# Fitting an antibody to an Ig-like domain

How does a binder cover a surface where greasy side chains lie beside charged and polar ones? The target, an Ig-like domain-containing protein from Sauria, offers such a mixture across its strands and loops, and burying a polar group without a partner costs energy. All structures and outcomes here are computed, with no affinity measurements behind them.

Target sequence: MGACRAGVVEVQRSVTAVLGQDVVLPCRYRAQEQEHVVQVTWLKRGPAGSSAEVAVLNREHGEHVQEPYAGRVMRREGGPLEDGAIVLRNAVQGDEGDYECHLITFPMGSFEGRLTLKVLGECRGRG

Starting antibody Fv: VH: QVQLVQSGAEVKKPGASVKVSCKASGYTFTDYAINWVRQAPGQGLEWIGVIFPEKGKSWLDQKFKDRVTITVDKSTSTAYMELSSLRSEDTAVYYCARQLVDTVPLDYWGQGTLVTVSS VL: EIVLTQSPATLSLSPGERATLSCRASESNSLVLSRLLNWFQQKPGQPPKLLIHALSYLESGVPSRFSGSGSGTDFTLTISSLEPEDFAVYFCQQWGSNSFTFGGGTKVEIK

Structure prediction before any mutation:
């Protein structure tokens, strides 16, 4: 349903969820030797170009999930932050929208990836 | 224990250069970055740049790009910052500070080096 | 470029009082960097000393009367009950895009 997006940060440009099911929002960084991802920040684009924090994954301090998403968002794997993907549980229509993952790297770097989440569900019985 | 010991105070005339040293001990020098930060008298802190000693790669604030060179000598575990074409507004205390891997804080600081530029 | 604005510039208080120091980031990108905000203490003639890293984590040996908090662009250092050794200048610092940024400082002085 979605397609992978190439670039500095590897994300699928479009990710599709089914209403009520879990969905993975991918974010992978191809680190060079001695480079490390220090933090991954997930944002959702809001009205008028505003952005809201969904989750912060920090190499030292673990994950912090913002209140609207508490209990619904978790890190997919506990390994290195170069794989910064999150799982969004029990997708609802309101989850649909544009998401960004932002990465901060040691020693010096700031990168981002963007994706659109679409949520499929039955709307009406007529085509 | 981690220590960063800097060279002594300098008095310079406008147009001259100054080279400040920062000798590290108590840790593996090539595994961490060294930052340079300055503080004019009675003023706040201003970041100058950073060097990662293993390969000697440095990054400088745009303000200093044409006047600052940051280097290391791995055999002596010493970092250097050289500022050229000195002006009176360059009068400040110059600090080196270690950048911790896996976080971003400047956890250990040198004692500072006062550089005075006066005509 | 992110600018960190600290207020007030000077906070005149007595020992035993609560100090609240404010640090505000100028750009919305501070949401991305909010977990990278640090606080430093500096006494006359000394280098800065790291007190708090990553918003709210106290460094070893820092008394529990210090706490850090914040969200969005607004960050706070709180000293719940000032001790004589707490009268100093405090700086916030954040990882900028390809630089480090310091606030202008808040001087906490005895009234």
């Amino acid at each position: 349903m979605g397609a992978c997006r190439a670039g500095v940060v590897e994300v699928q440009r479009s990710v599709t969820a089914v209403l009520g099911q879990d969905v993975v929002l991918p974010c992978r960084y191809r680190a060079q030797e001695q480079e490390h991802v220090v933090q991954v920040t997930w944002l959702k684009r809001g009205p008028a170009g505003s952005s809201a924090e969904v989750a912060v994954l920090n190499r030292e301090h673990g994950e912090h999930v913002q209140e609207p998403y508490a209990g619904r968002v978790m890190r997919r794997e506990g390994g290195p932050l170069e794989d910064g993907a999150i799982v969004l549980r029990n997708a609802v229509q309101g989850d649909e929208g544009d998401y960004e993952c932002h990465l901060i790297t040691f020693p010096m770097g700031s990168f981002e990836g963007r994706l659109t989440l679409k949520v499929l569900g039955e709307c009406r019985g007529r085509g | 224990q981690v220590q960063l010991v800097q060279s002594g105070a300098e008095v310079k005339k406008p147009g001259a250069s100054v080279k400040v040293s920062c000798k590290a001990s108590g840790y593996t020098f090539t595994d961490y970055a060294i930052n340079w930060v300055r503080q004019a008298p009675g003023q706040g802190l201003e970041w100058i740049g950073v060097i990662f000693p293993e390969k000697g790669k440095s990054w400088l604030d745009q303000k200093f790009k044409d006047r600052v060179t940051i280097t290391v000598d791995k055999s002596t575990s010493t970092a250097y910052m050289e500022l050229s074409s000195l002006r009176s507004e360059d009068t400040a205390v110059y600090y080196c500070a270690r950048q911790l891997v896996d976080t971003v804080p400047l956890d250990y600081w040198g004692q500072g080096t006062l550089v005075t530029v006066s005509s | 470029e992110i600018v960190l604005t600290q207020s007030p510039a000077t906070l005149s208080l007595s020992p035993g009082e609560r100090a609240t120091l404010s640090c505000r980031a100028s750009e919305s990108n501070s949401l991305v960097l909010s977990r990278l905000l640090n606080w430093f203490q500096q006494k006359p003639g000394q280098p800065p000393k790291l007190l708090i890293h990553a918003l709210s984590y106290l460094e070893s040996g820092v008394p529990s009367r210090f706490s850090g908090s914040g969200s969005g662009t607004d960050f706070t250092l709180t000293i719940s009950s000032l001790e004589p050794e707490d009268f100093a200048v405090y700086f916030c610092q954040q990882w900028g895009s390809n630089s480090f940024t310091f606030g202008g400082g808040t001087k906490v002085e005895i009234k």

H: and L: mark the binder's heavy and light chains, each numbered sequentially, and unprefixed residues belong to the target. Each round tests one or more swaps against the parent, the best design so far.

## The light chain along the strands and His61

What happens when L:R35H and L:Y57E are made together? The result is a predicted loss. In the parent, L:Arg35 of CDR-L1 lies against Val56 and hydrogen-bonds to His64, while L:Tyr57 of CDR-L2 rests on His61. The variant cannot be placed reliably, so its contacts are unknown. Histidine lacks arginine's reach and glutamate lacks tyrosine's ring, but this round cannot separate their effects.

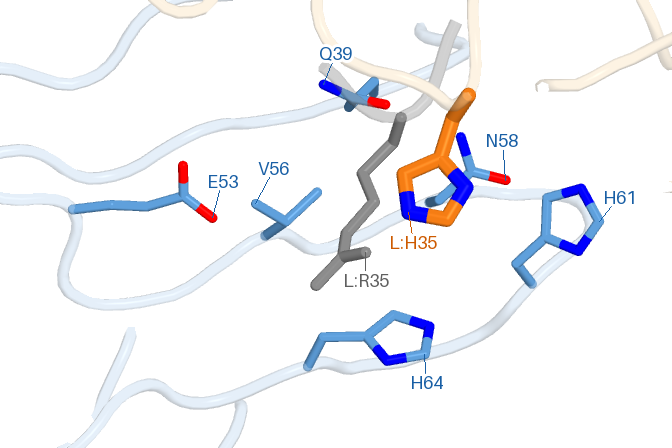
L:R35H near target Val56, His61 and His64, with the old side chain gray, the new one orange and target residues blue. In every panel, a dashed line is a polar contact in that particular model; the discussion ignores those that don't recur across predictions.

How does L:L36W fare alongside L:Y57L? The pair scores far below the parent. L:Leu36 in CDR-L1 normally meets Ile104 in an aliphatic contact, and again no dependable pose emerges. Tryptophan may crowd that spot, leucine may be a poor substitute for a ring against His61, or both.

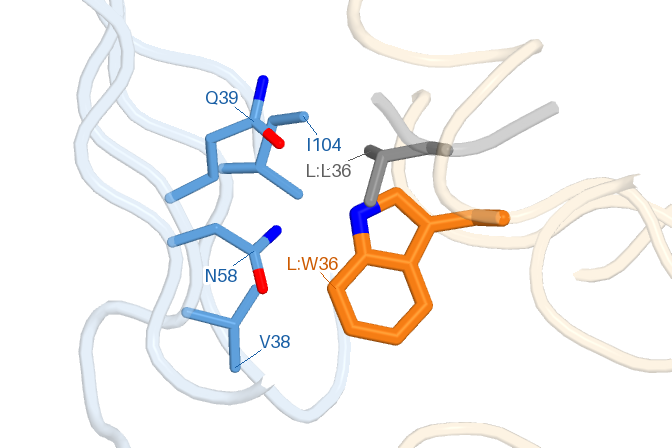
L:L36W with target Val38, Gln39, Asn58 and Ile104.

What about L:S34T with L:L36I? The design scores level with the parent, which stays. L:Ile36 keeps the Ile104 contact, and L:Thr34 grazes Glu53 where serine had no steady partner. Elsewhere, H:Lys55 reaches Glu33 and L:His53 stops packing against Glu60. Both swaps are conservative, which probably explains their small net effect.

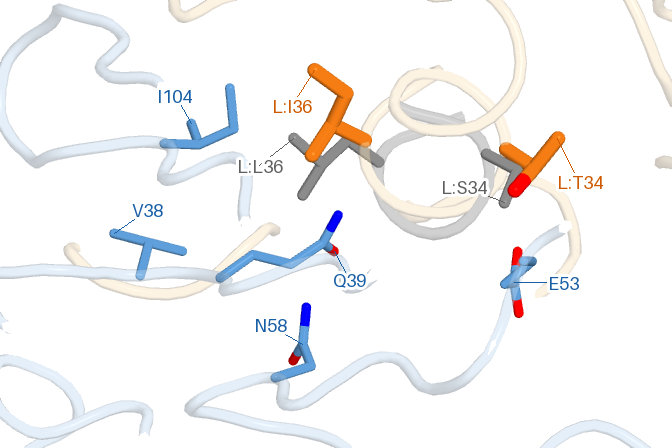
L:L36I and L:S34T with target Gln39, Glu53 and Ile104.

What does L:Y57E do by itself? It scores below the parent. The ring that covered His61 is gone, and the model finds no trustworthy binding position. Glutamate offers little flat surface and may bring negative charge too near Glu60. This swap alone could account for the first round's loss, leaving L:R35H unjudged.

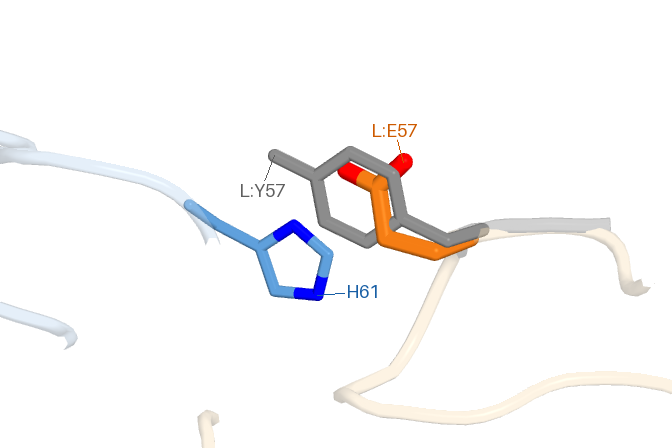
L:Y57E beside target His61, with the variant laid onto the parent's pose.

How does the single swap L:L36Y compare? It brings a predicted loss. Tyrosine retains Ile104 and adds Val38 and Gln39, while H:Lys55 again touches Glu33. These added contacts do not explain the decline. One possibility is that the site accommodates a compact aliphatic group more easily than a ring with a hydroxyl.

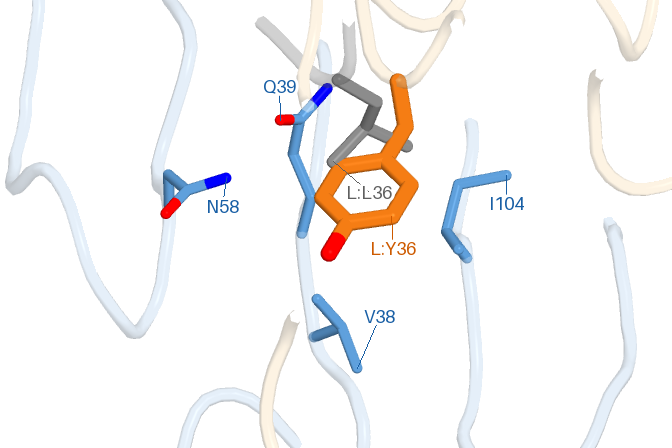
L:L36Y among target Val38, Gln39, Asn58 and Ile104.

## In and around the Phe106–Met108 loop

What follows from H:S58T in CDR-H2? The prediction is essentially unchanged. Neither serine nor threonine touches the target steadily, although the neighboring H:Trp59 covers Pro107 and Met108. Across the interface, L:His53 loses its packing with His61. The extra methyl group seems to have nothing to engage, and the swap is set aside.

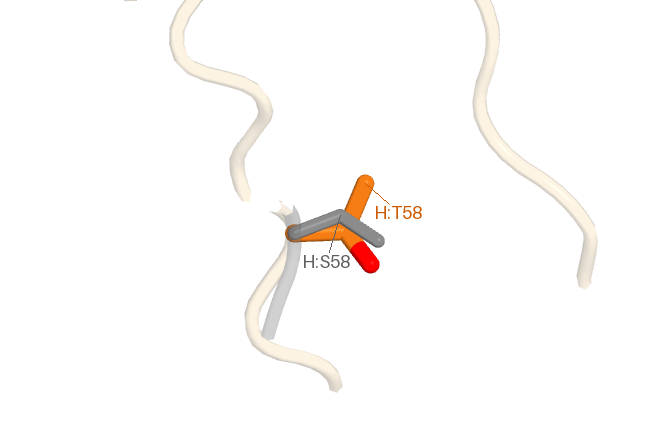
H:S58T, with no target residue close enough to be drawn.

And L:N98H in CDR-L3? This swap ties with the parent and is not kept. Asparagine brushes Met108 and Gly109, whereas histidine brushes only Met108. H:Phe52 picks up Pro107, and L:His53 again stops packing against His61. Exchanging one glancing polar contact for another apparently matters little in this parent.

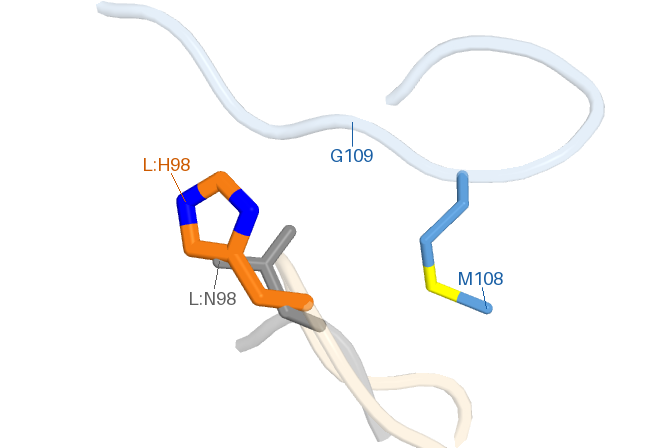
L:N98H beside target Met108 and Gly109.

What is the effect of H:Q99D in CDR-H3? A predicted loss follows. H:Gln99 lies against Phe106 and hydrogen-bonds to the backbone of Pro107, but the aspartate variant has no reliable pose. Proline has no backbone NH, so the partner is its carbonyl oxygen, which needs a donor. Glutamine's amide supplies one. Aspartate is shorter and normally only accepts hydrogen bonds, a likely reason for the loss.

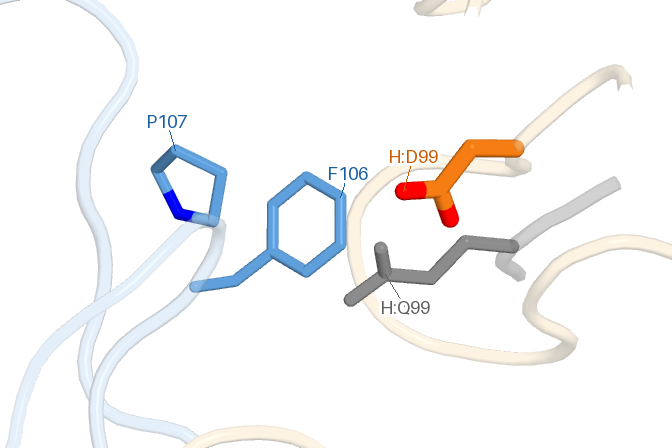
H:Q99D next to target Phe106 and Pro107.

## CDR-L1 and the heavy-chain loops

Where does L:L33G in CDR-L1 leave the design? It scores above the parent and takes its place. Leucine leaned on Ile104, while glycine makes no steady contact. H:Glu54 now meets Gln34, and L:His53 gives up its packing against Glu60. The contacts alone do not explain the gain. Glycine permits backbone angles that other residues resist, so it may let the loop settle more comfortably.

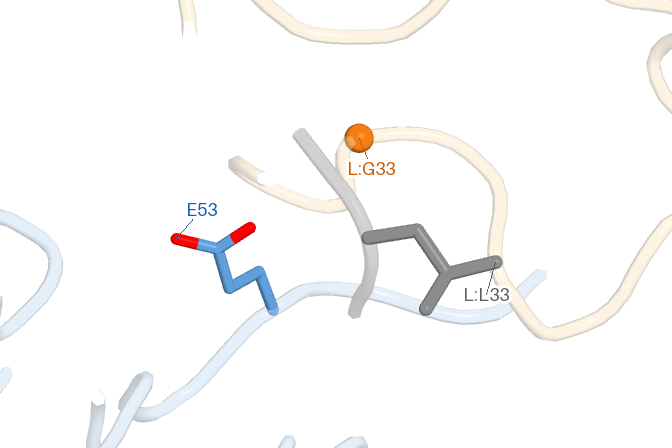
L:L33G near target Glu53, with the earlier binder laid onto the new pose.

How do H:K55N and H:V101Q perform together? They give a predicted gain, and both join L:L33G in the new parent. In CDR-H2, the salt bridge that H:Lys55 has by now formed with Glu33 becomes a hydrogen bond from asparagine. In CDR-H3, H:Gln101 keeps valine's Phe106 contact, extends along His36 and adds a backbone hydrogen bond to it. L:Asn98 also gains a hydrogen bond to the Ser110 backbone. Glutamine's reach plausibly suits this aromatic, partly polar patch, but neither swap is tested alone, so the credit belongs to the pair.

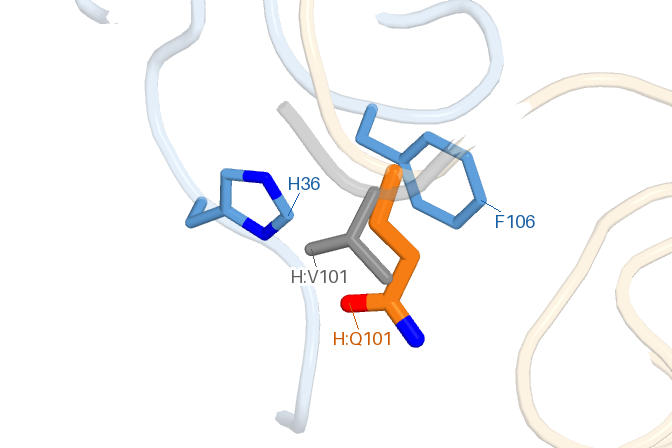
H:V101Q with target His36 and Phe106.

What comes of combining H:D102E with L:R35Q? The predicted loss is large. H:Asp102 in CDR-H3, which began in a salt bridge with Arg59, sits close to the like-charged Glu60 in this parent. L:Arg35 still holds Val56 and His64. The variant's placement is too uncertain to read. A longer acid might worsen the repulsion, and glutamine removes arginine's charge and some of its reach, so either swap could be responsible.

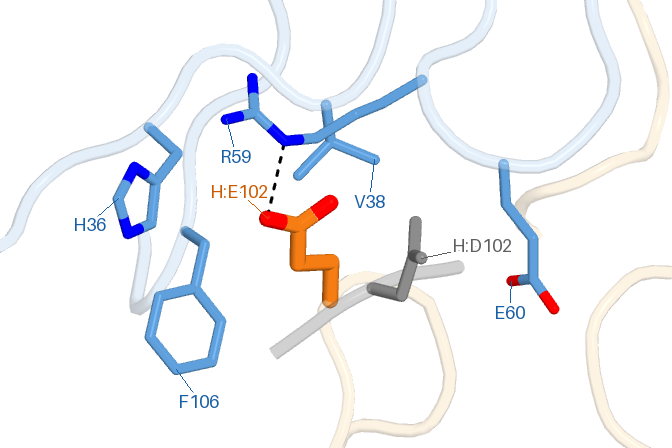
H:D102E with target Arg59 and Glu60, along with His36, Val38 and Phe106.

What does L:S34G do to CDR-L1? It scores below the parent. L:Ser34 now hydrogen-bonds to Glu53 through its side chain and to Gln39 through its backbone, and glycine keeps neither bond. Packing also disappears between L:Leu31 and Ser51, L:Val32 and His102, and L:Arg35 and His64, although H:Asp102 regains contact with Arg59. Serine seems to anchor the loop, and consecutive glycines may leave it too loose.

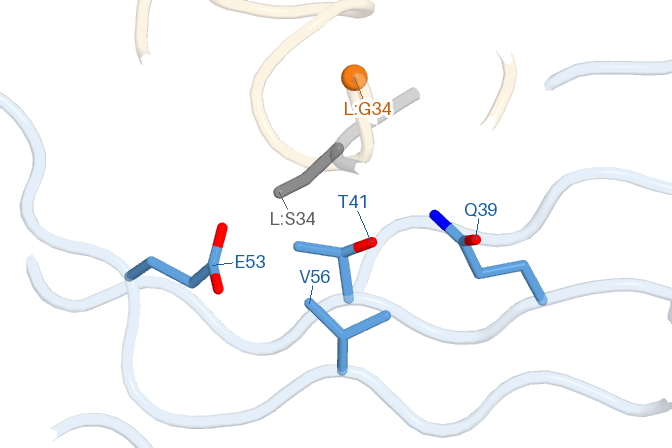
L:S34G with target Gln39, Thr41, Glu53 and Val56.

How does L:L31E, in the same loop, turn out? The swap is a predicted loss. Leucine rests on Leu43 and Ser51, whereas glutamate merely skims Ser51. L:Arg35 gains a salt bridge with Glu53, but L:Ser34 loses its hydrogen bond there, and L:Trp95 trades Val38 for Pro107 and Met108. The new contacts apparently do not make up for replacing a hydrophobic partner of Leu43 with an acid near Glu53.

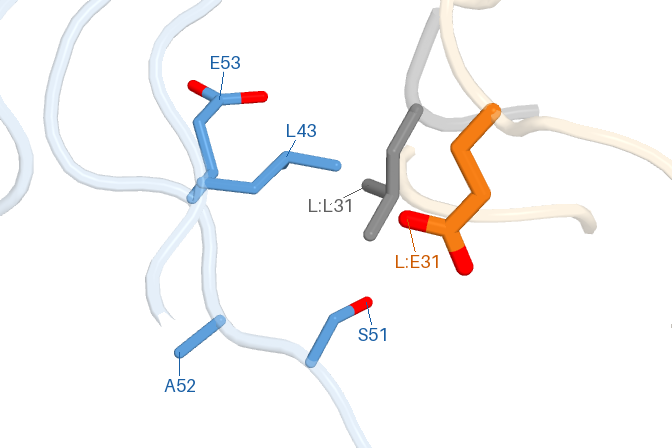
L:L31E with target Leu43, Ser51, Ala52 and Glu53.

What results from L:L36E with L:Y57V? The variant scores far below the parent. L:Leu36 lay against Gln39 and Ile104, and L:Tyr57 against His61, but now no credible pose remains. Burying a carboxylate beside Ile104 would be costly, and valine cannot reproduce tyrosine's flat face. Their separate contributions are unknown.

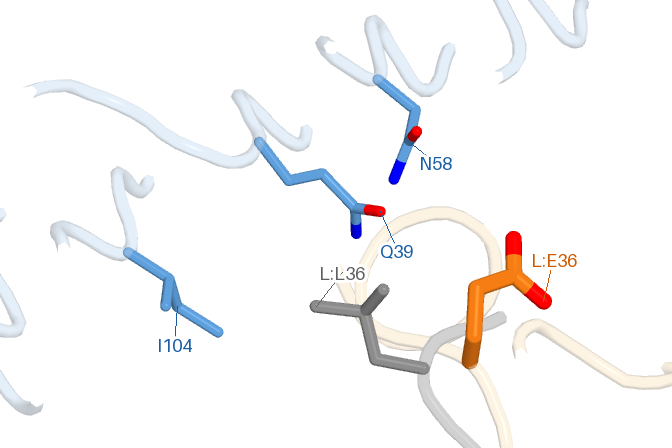
L:L36E near target Gln39, Asn58 and Ile104, with the variant laid onto the parent's pose.

## The whole interface

The best design carries L:L33G, H:K55N and H:V101Q. It shows a large predicted gain over the start, with a moderately confident modelled interface.

Final sequence: VH: QVQLVQSGAEVKKPGASVKVSCKASGYTFTDYAINWVRQAPGQGLEWIGVIFPENGKSWLDQKFKDRVTITVDKSTSTAYMELSSLRSEDTAVYYCARQLQDTVPLDYWGQGTLVTVSS VL: EIVLTQSPATLSLSPGERATLSCRASESNSLVGSRLLNWFQQKPGQPPKLLIHALSYLESGVPSRFSGSGSGTDFTLTISSLEPEDFAVYFCQQWGSNSFTFGGGTKVEIK

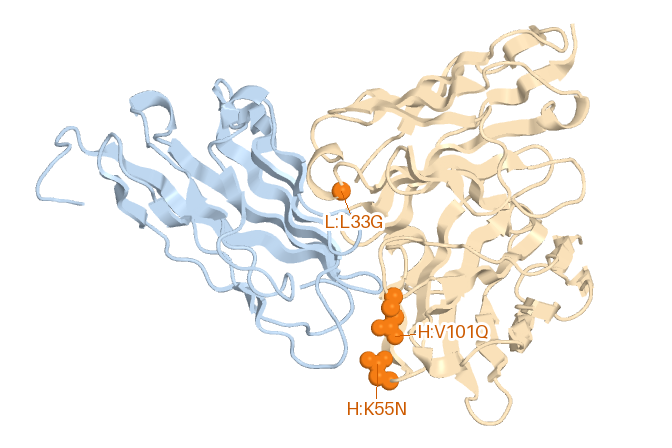
The final complex, with the target pale blue, the binder pale orange and side chains that differ from the start as orange spheres.

The predictions favor hydrophobic cover over Ile104 and the Phe106–Met108 loop. H:Trp47, H:Phe52, H:Trp59, L:Trp95 and L:Phe100 provide much of it, though none is varied here. Within that region, the models prefer the hydrogen-bond donor H:Gln99 facing Pro107, and a compact aliphatic residue such as L:Leu36 against Ile104.

Along the strands, they favor hydrophobic L:Leu31 on Leu43, flexible L:Gly33, and the hydroxyl of L:Ser34 toward Glu53. The polar edge suits the amides H:Asn55 and H:Gln101, taken as a pair, at Glu33 and His36. L:Tyr57 on His61 is worth keeping, as every variant without it scores lower. L:Arg35 at His64 is also a cautious choice to keep, although it is never changed alone.

The predictions argue against acids at H:99, L:31 and L:57, glycine at L:34, and tyrosine at L:36. Tryptophan or glutamate at L:36 and glutamate at H:102 are suspect too, but only on the evidence of paired swaps.